# Designing a nanobody against a putative bacterial endonuclease

Target, a putative endonuclease from bacteria: MEKYYVYLLVSLMDNSWYIGYTSNLDERIIQHNSGRTITTSKKMPWEILYYEVSFTKQDAIAREKYLKSGMGRRYLKNRLKNQLDF

Starting nanobody, numbered sequentially along the chain: EVQLVESGGGLVQAGDSLRLSCTASGRDFIIEFSAWFRQAPGKEREFVSVIRWSDGSADYADSVRGRFSISADSAKNTVYLQMNSLKPEDTAVYYCAVLVQRLGGSGPPTGLRRHWGQGTQVTVSS

Computed backbone of the complex, before any changes:
């Protein structure tokens, strides 16, 4: 059974968020912190704050879209408030 | 479990230098990045500098570039912040952070996690 991860990274430099999905979370985080990903390279390093697992690609894609929305961002801020208050 | 101890803060005059140290201790981790942050009274904590331990590459906030220098000593698990040409606006509590990869254990494969020290006060009088 293949796993799909929807994840949230926060930039150490400016606290900006990056949300993505992947079937291999550890490789993807290494890639974001290696300077090889155009979208994220200028704000390295990135810390993982949150991830969810889906067992279908379609559910992961739908969840990623939701979490990138304004409502999804509000959901994450509330869910992670103790983690975000450091 | 990672524990951080900052030191080297104090009261100095504008134009002086200080060197901050941050030593990491504990078991079952590899430090990937170390960073310094600072927080002045009534302000948000802001980024100061970061270093990647594997190759020594560093970056700095624009407000300190050219005046501050970050370095790491892997033999001592210690990161340093050399602060030259200090200004009153550099007055803040300085915090060390490390981003570590944990070794072993039963947890999600989670990449890097940030750990904080308790901070050291730097006060620059004019």

All structures and outcomes here come from comparing computer predictions, and none is measured.

## CDR3 and position 50 of CDR2

Problem: What does T110L, a swap from polar to hydrophobic in the binder's CDR3, do to the starting design?

Solution: The mutant ranks about the same, so the start remains the baseline. Both threonine and leucine hydrogen-bond to target D26 through their backbone, which may explain the tolerance. Leucine also rests against target Y51, to no evident benefit.

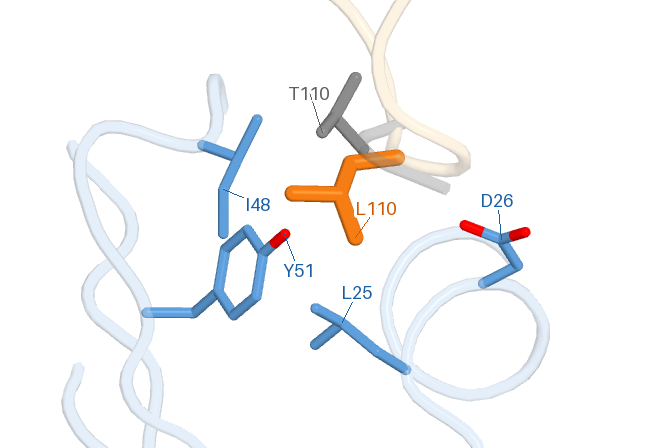
T110L near target L25, D26, I48 and Y51, with the old side chain gray, the new one orange and target residues blue. Throughout, dashed lines are the polar contacts of just the one model drawn; some don't hold up in repeat predictions, and the text doesn't count them.

Problem: How does V50I/G111N/R113P, spanning CDR2 and CDR3, compare?

Solution: It ranks lower and is dropped. In the baseline, binder V50 sits against target P45, G111 grazes target D26 and I29, and R113 grazes target E47 and I48. The mutant cannot be placed reliably on the target. Added bulk or a stiffer loop could be responsible, but no single replacement can be blamed.

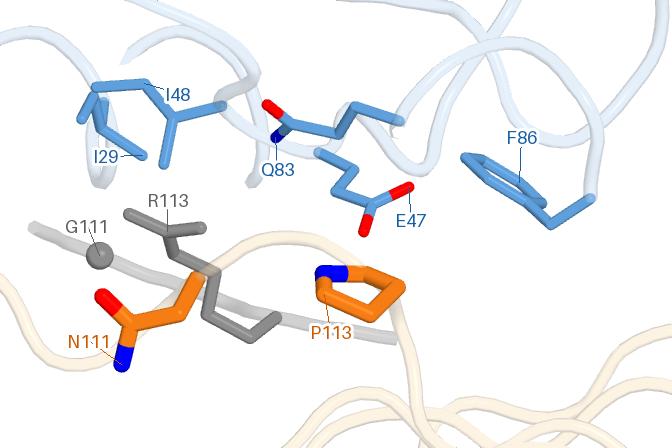
G111N and R113P, laid onto the earlier design's pose, near target I29, E47 and I48.

Problem: What happens when R114H puts a shorter side chain late in CDR3?

Solution: The design ranks lower, and arginine stays. Binder R114 lies against target L12, E47 and F86, and holds E47 with both a backbone hydrogen bond and a salt bridge. Histidine only brushes E47 and F86. Being shorter and mostly uncharged, it is probably a poor partner for the glutamate.

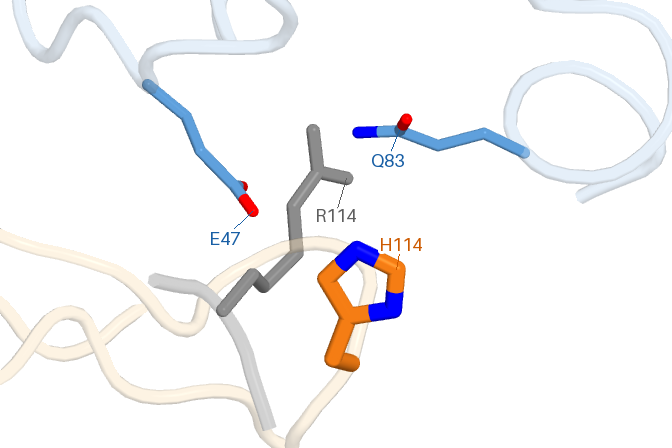
R114H near target E47 and Q83, with the old binder laid onto the new pose.

## CDR3 positions 99 to 113

Problem: What comes of L112H, which exchanges a branched hydrocarbon for a polar ring?

Solution: This mutant ranks higher and becomes the baseline. Binder L112 only skims target N33, W46, E47 and I48. Histidine settles against I29 on a target helix and forms a backbone-to-backbone hydrogen bond with I48 on a target strand. The ring seems to seat the loop better between the two, outweighing the loss of binder R52's hydrogen bond to the target N33 backbone.

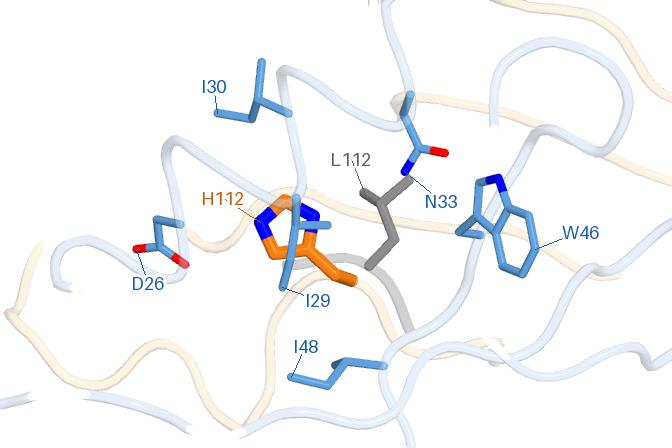
L112H among target I29, N33, W46 and I48.

Problem: How does the design respond to L99F, an aromatic replacement early in CDR3?

Solution: It ranks far lower, so leucine is kept. Binder L99 fits against target L12, P45 and E47, whereas the mutant has no trustworthy docked position. Both residues are hydrophobic, which suggests that phenylalanine's larger, rigid ring is the wrong shape for this spot.

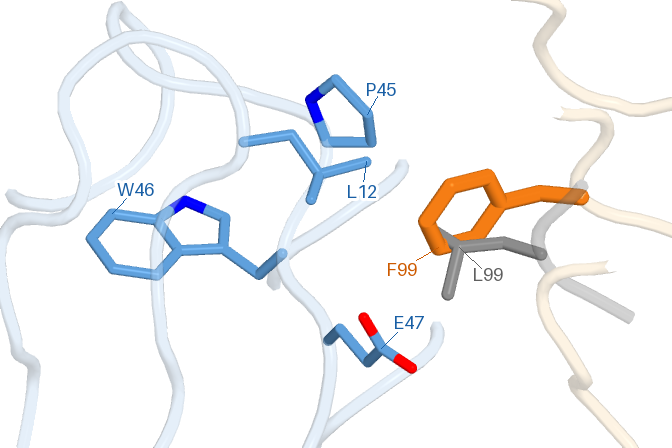
L99F beside target L12, P45 and E47.

Problem: What follows when P109G removes a proline from CDR3?

Solution: The mutant ranks higher, and G109 joins H112 in the baseline. Proline's contact with target Y51 gives way to a hydrogen bond from the glycine backbone to target D26. Binder P108 also gains a backbone hydrogen bond to Y51. Proline restricts the chain and lacks an amide hydrogen, so removing it plausibly lets the loop adjust to the target.

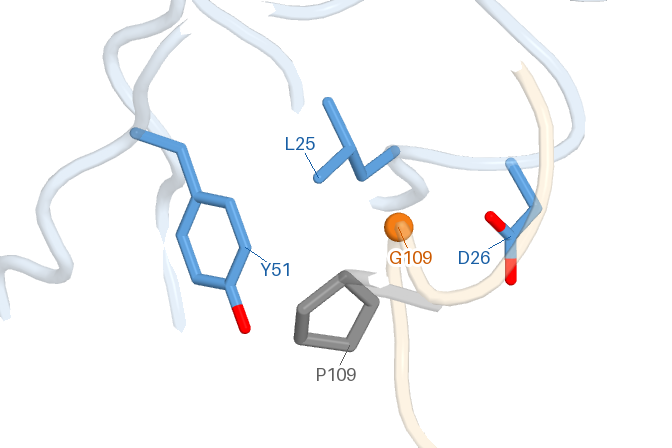
P109G near target L25, D26 and Y51.

Problem: Where does H112I, with its aliphatic side chain, leave the design?

Solution: It ranks far lower and is discarded. Binder H112 contacts target I29 and I30 and pairs its backbone with target I48. Isoleucine makes only glancing contacts, much as leucine does, and the return of binder R52's bond to target N33 does not compensate. Hydrophobicity alone is apparently insufficient here, despite the nearby target isoleucines.

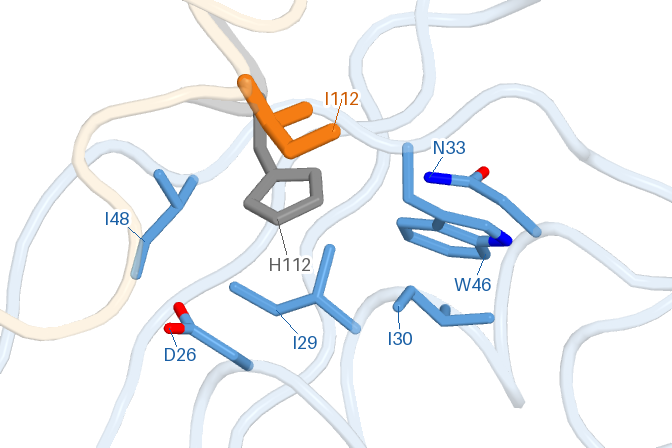
H112I among target I29, I30, N33 and I48.

Problem: What is the combined effect of L99E/T110I/R113Y?

Solution: This mutant also ranks far lower, leaving the baseline unchanged. Beforehand, binder L99 touches target P45 and E47, T110 grazes target D26, and R113 leans on E47 while hydrogen-bonding to the target I48 backbone. Afterwards, the model finds no dependable arrangement. The new glutamate might be repelled by E47, though the three effects cannot be separated.

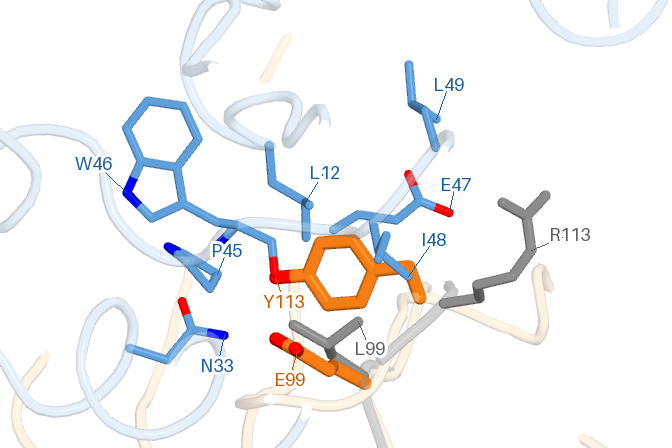
L99E and R113Y, laid onto the earlier design's pose, near target L12, P45, E47 and I48.

## CDR2, CDR1 and their CDR3 partners

Problem: What does shortening a CDR2 side chain with R52S do?

Solution: The ranking hardly moves, and the baseline keeps arginine. Binder R52 now hydrogen-bonds to the backbone of target S34, while serine makes no lasting contact. Binder F33 picks up a contact with target M44. Either that offsets the loss or the arginine's bond contributes little.

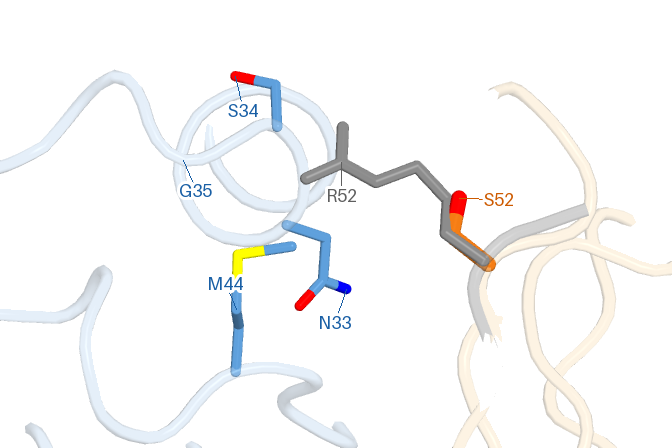
R52S near target N33, S34 and M44.

Problem: How does F33L/L99F/P108V, a set of hydrophobic swaps in CDR1 and CDR3, fare?

Solution: It ranks far lower and is not adopted. In the baseline, binder F33 covers target N33 and P45, and L99 meets target P45 and E47. Binder P108 rests on target Y5 and L25, with its backbone bonded to target Y51. The mutant's placement is too uncertain to read contacts from. L99F is very costly alone, so this says little about the other two replacements.

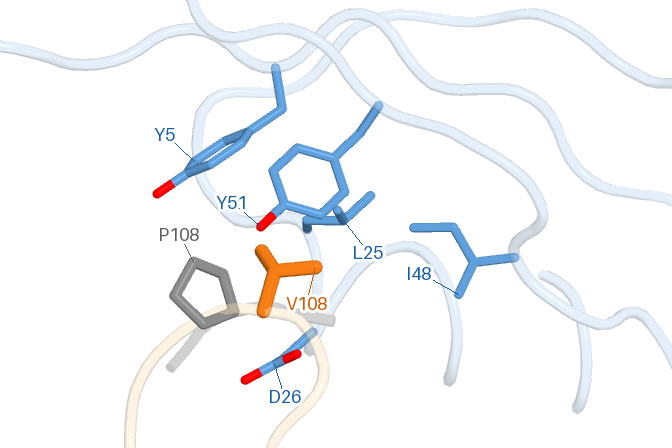
P108V near target Y5, L25 and Y51.

## CDR3 positions 108 to 114

Problem: What does rewriting three consecutive residues as G109L/T110R/G111D bring?

Solution: The mutant ranks higher, and all three replacements enter the baseline. Binder L109 trades glycine's backbone bond to target D26 for a hydrophobic patch of target L25, I48 and Y51. Where threonine only grazes D26, binder R110 lies along it, adding a salt bridge and a backbone hydrogen bond. Binder D111, like the glycine before it, merely brushes I48.

The neighbours adjust too. Binder P108 gives up its L25 contact and Y51 hydrogen bond but pairs its backbone with D26. Binder H112 also bonds to D26, and binder D59 reaches target M13. Covering the hydrophobic patch and matching the aspartate's charge are both plausible gains, but neither is tested alone.

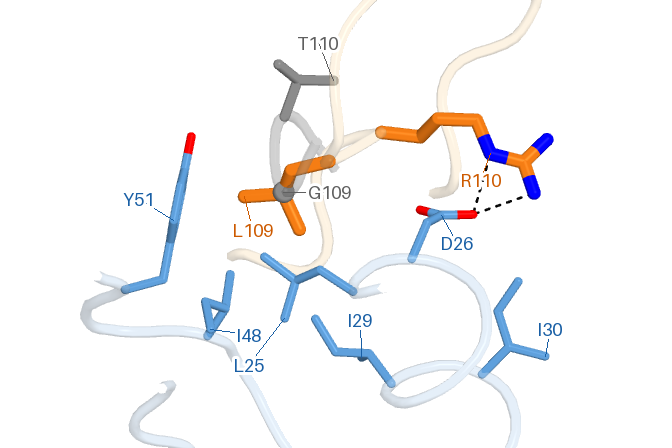
G109L and T110R beside target L25, D26, I48 and Y51.

Problem: What happens when R114F exchanges a charge for an aromatic ring?

Solution: The result ranks far lower, so R114 is retained. Phenylalanine keeps the contacts with target L12 and E47 and the backbone bond to E47, and it adds target P45. The salt bridge disappears, however. Binder L99 also loses L12 and P45, and binder D59 loses target M13. New contacts from binder H112 to target I48 and binder R113 to E47 do not make up for this. Together with R114H, this suggests that the position needs a long, positive side chain.

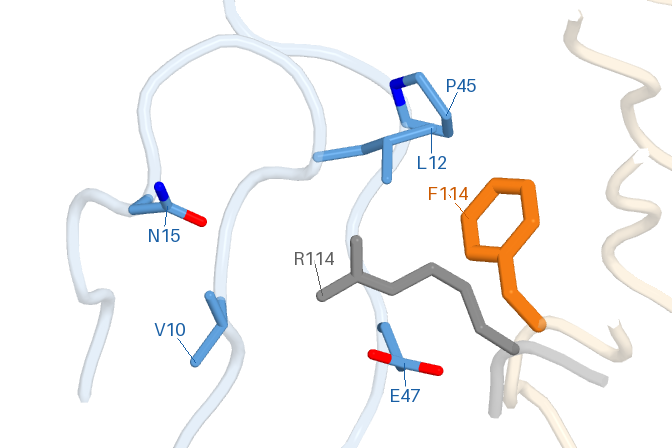
R114F near target L12, P45 and E47.

Problem: How does P108R/R110E/H112L compare with the baseline?

Solution: It ranks far lower and is set aside. Binder P108, R110 and H112 all hydrogen-bond to target D26 in the baseline, with P108 also against target Y5 and Y51, and H112 engaging target I29 and I48. No credible complex emerges for the mutant. Glutamate would face D26 with a like charge, and leucine undoes a favorable replacement, but their shares are unknown.

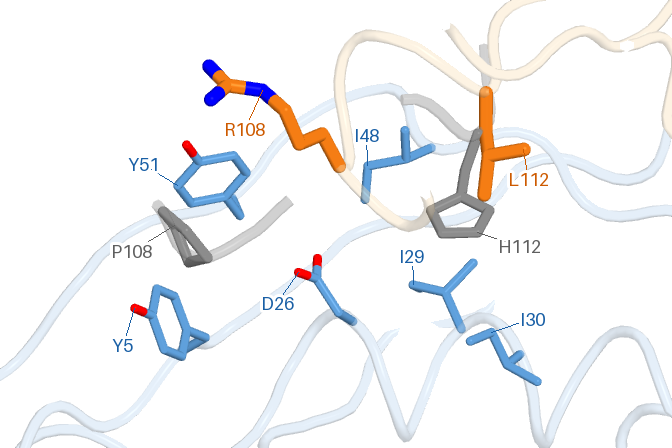
H112L and P108R near target Y5, D26, I29 and Y51.

Problem: What is the effect of R113N, a shorter and neutral polar residue?

Solution: The mutant ranks far lower, and the baseline stands. Binder R113 lies against target I48 and hydrogen-bonds to its backbone, while asparagine holds no steady contact. Further along, binder P108 loses target Y5 and its backbone bond to target D26, and binder L109 loses target L25. Arginine's reach probably helps hold this whole stretch in place.

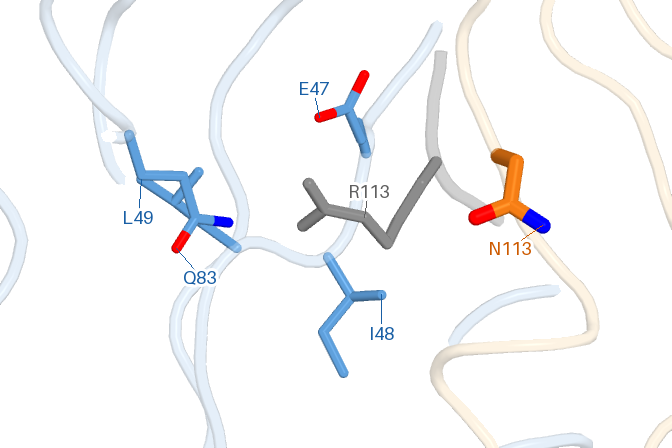
R113N near target E47, I48 and L49.

Problem: What do the ring side chains of R110H/H112W/R114H do together?

Solution: The design ranks far lower, and none is kept. The baseline has salt bridges from binder R110 to target D26 and from binder R114 to target E47, while binder H112 engages target D26, I29 and I48. The mutant's position cannot be predicted with confidence. Removing both charges is a likely cause, and tryptophan may be too bulky, but only R114H is shown to hurt alone.

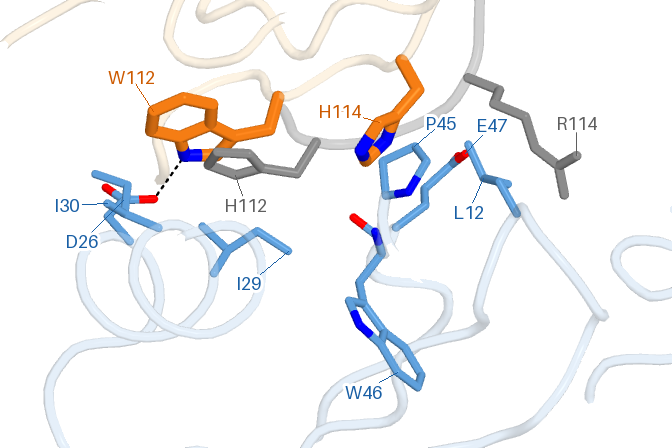
H112W and R114H near target L12, D26, I29 and E47.

Problem: What results from P108R/L109P/H112L?

Solution: It ranks far lower, so the baseline holds. Binder R108 only skims target D26 and Y51, losing proline's backbone bond and its fit against target Y5 and Y51. Binder P109 keeps leucine's contacts with target L25, I48 and Y51 and adds target I29. Binder L112 lacks histidine's bonds to D26 and I48. Binder R110 loosens against D26 and binder D59 leaves target M13, although binder R114 gains a hydrogen bond to target N15. Lost anchoring may explain the drop, with no one replacement isolated.

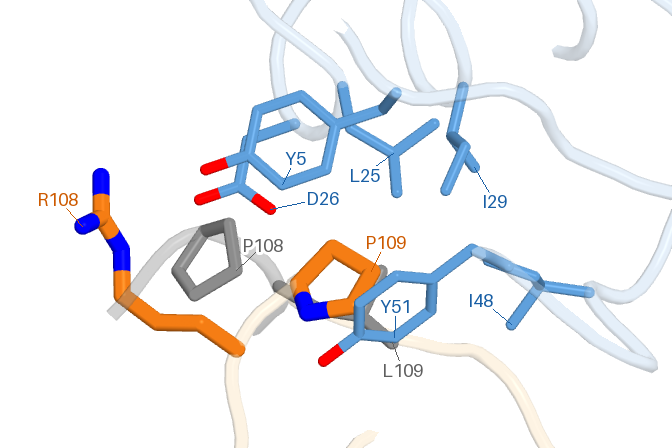
L109P and P108R near target Y5, L25, D26, I48 and Y51.

## The whole interface

The best design is P109L/T110R/G111D/L112H relative to the start. It ranks far higher than the starting nanobody, and its predicted interface is moderately confident.

Its sequence is: EVQLVESGGGLVQAGDSLRLSCTASGRDFIIEFSAWFRQAPGKEREFVSVIRWSDGSADYADSVRGRFSISADSAKNTVYLQMNSLKPEDTAVYYCAVLVQRLGGSGPLRDHRRHWGQGTQVTVSS

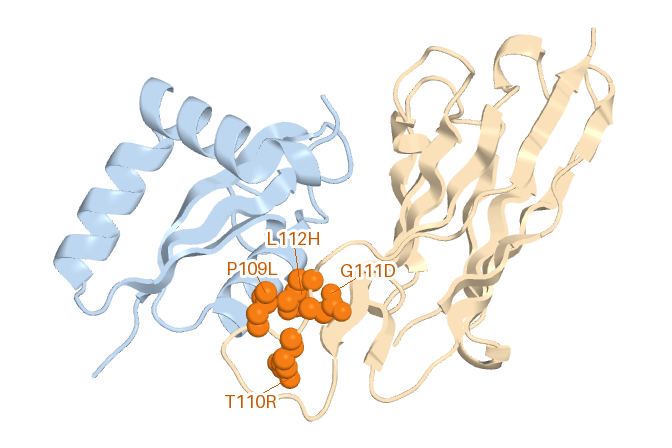
The final complex, with the target pale blue, the binder pale orange and side chains that differ from the start as orange spheres.

The predictions favor a CDR3 anchored at two acidic target residues, D26 and E47, by binder R110 and R114. Between those arginines, they favor histidine at 112, reaching target D26, I29 and I48, and a long arginine at 113 that bonds to the I48 backbone. Binder P108 and L109 cover the target's hydrophobic Y5, L25, I48 and Y51, and leucine at 99 suits target L12 and P45. Support is firmest for binder positions 99, 112, 113 and 114, where the retained residue outranks single alternatives. L109, R110 and D111 are supported only as a group.

Around these, binder F33, F37, F47, V50 and D59 meet target L12, M13, N33, M44 and P45, though none is varied alone. Binder position 52 appears tolerant.

For stronger predicted binding, avoid phenylalanine at binder position 99, proline at 109, leucine or isoleucine at 112, asparagine at 113, and histidine or phenylalanine at 114. Extra hydrophobic contact is not expected to repay a lost salt bridge to target E47.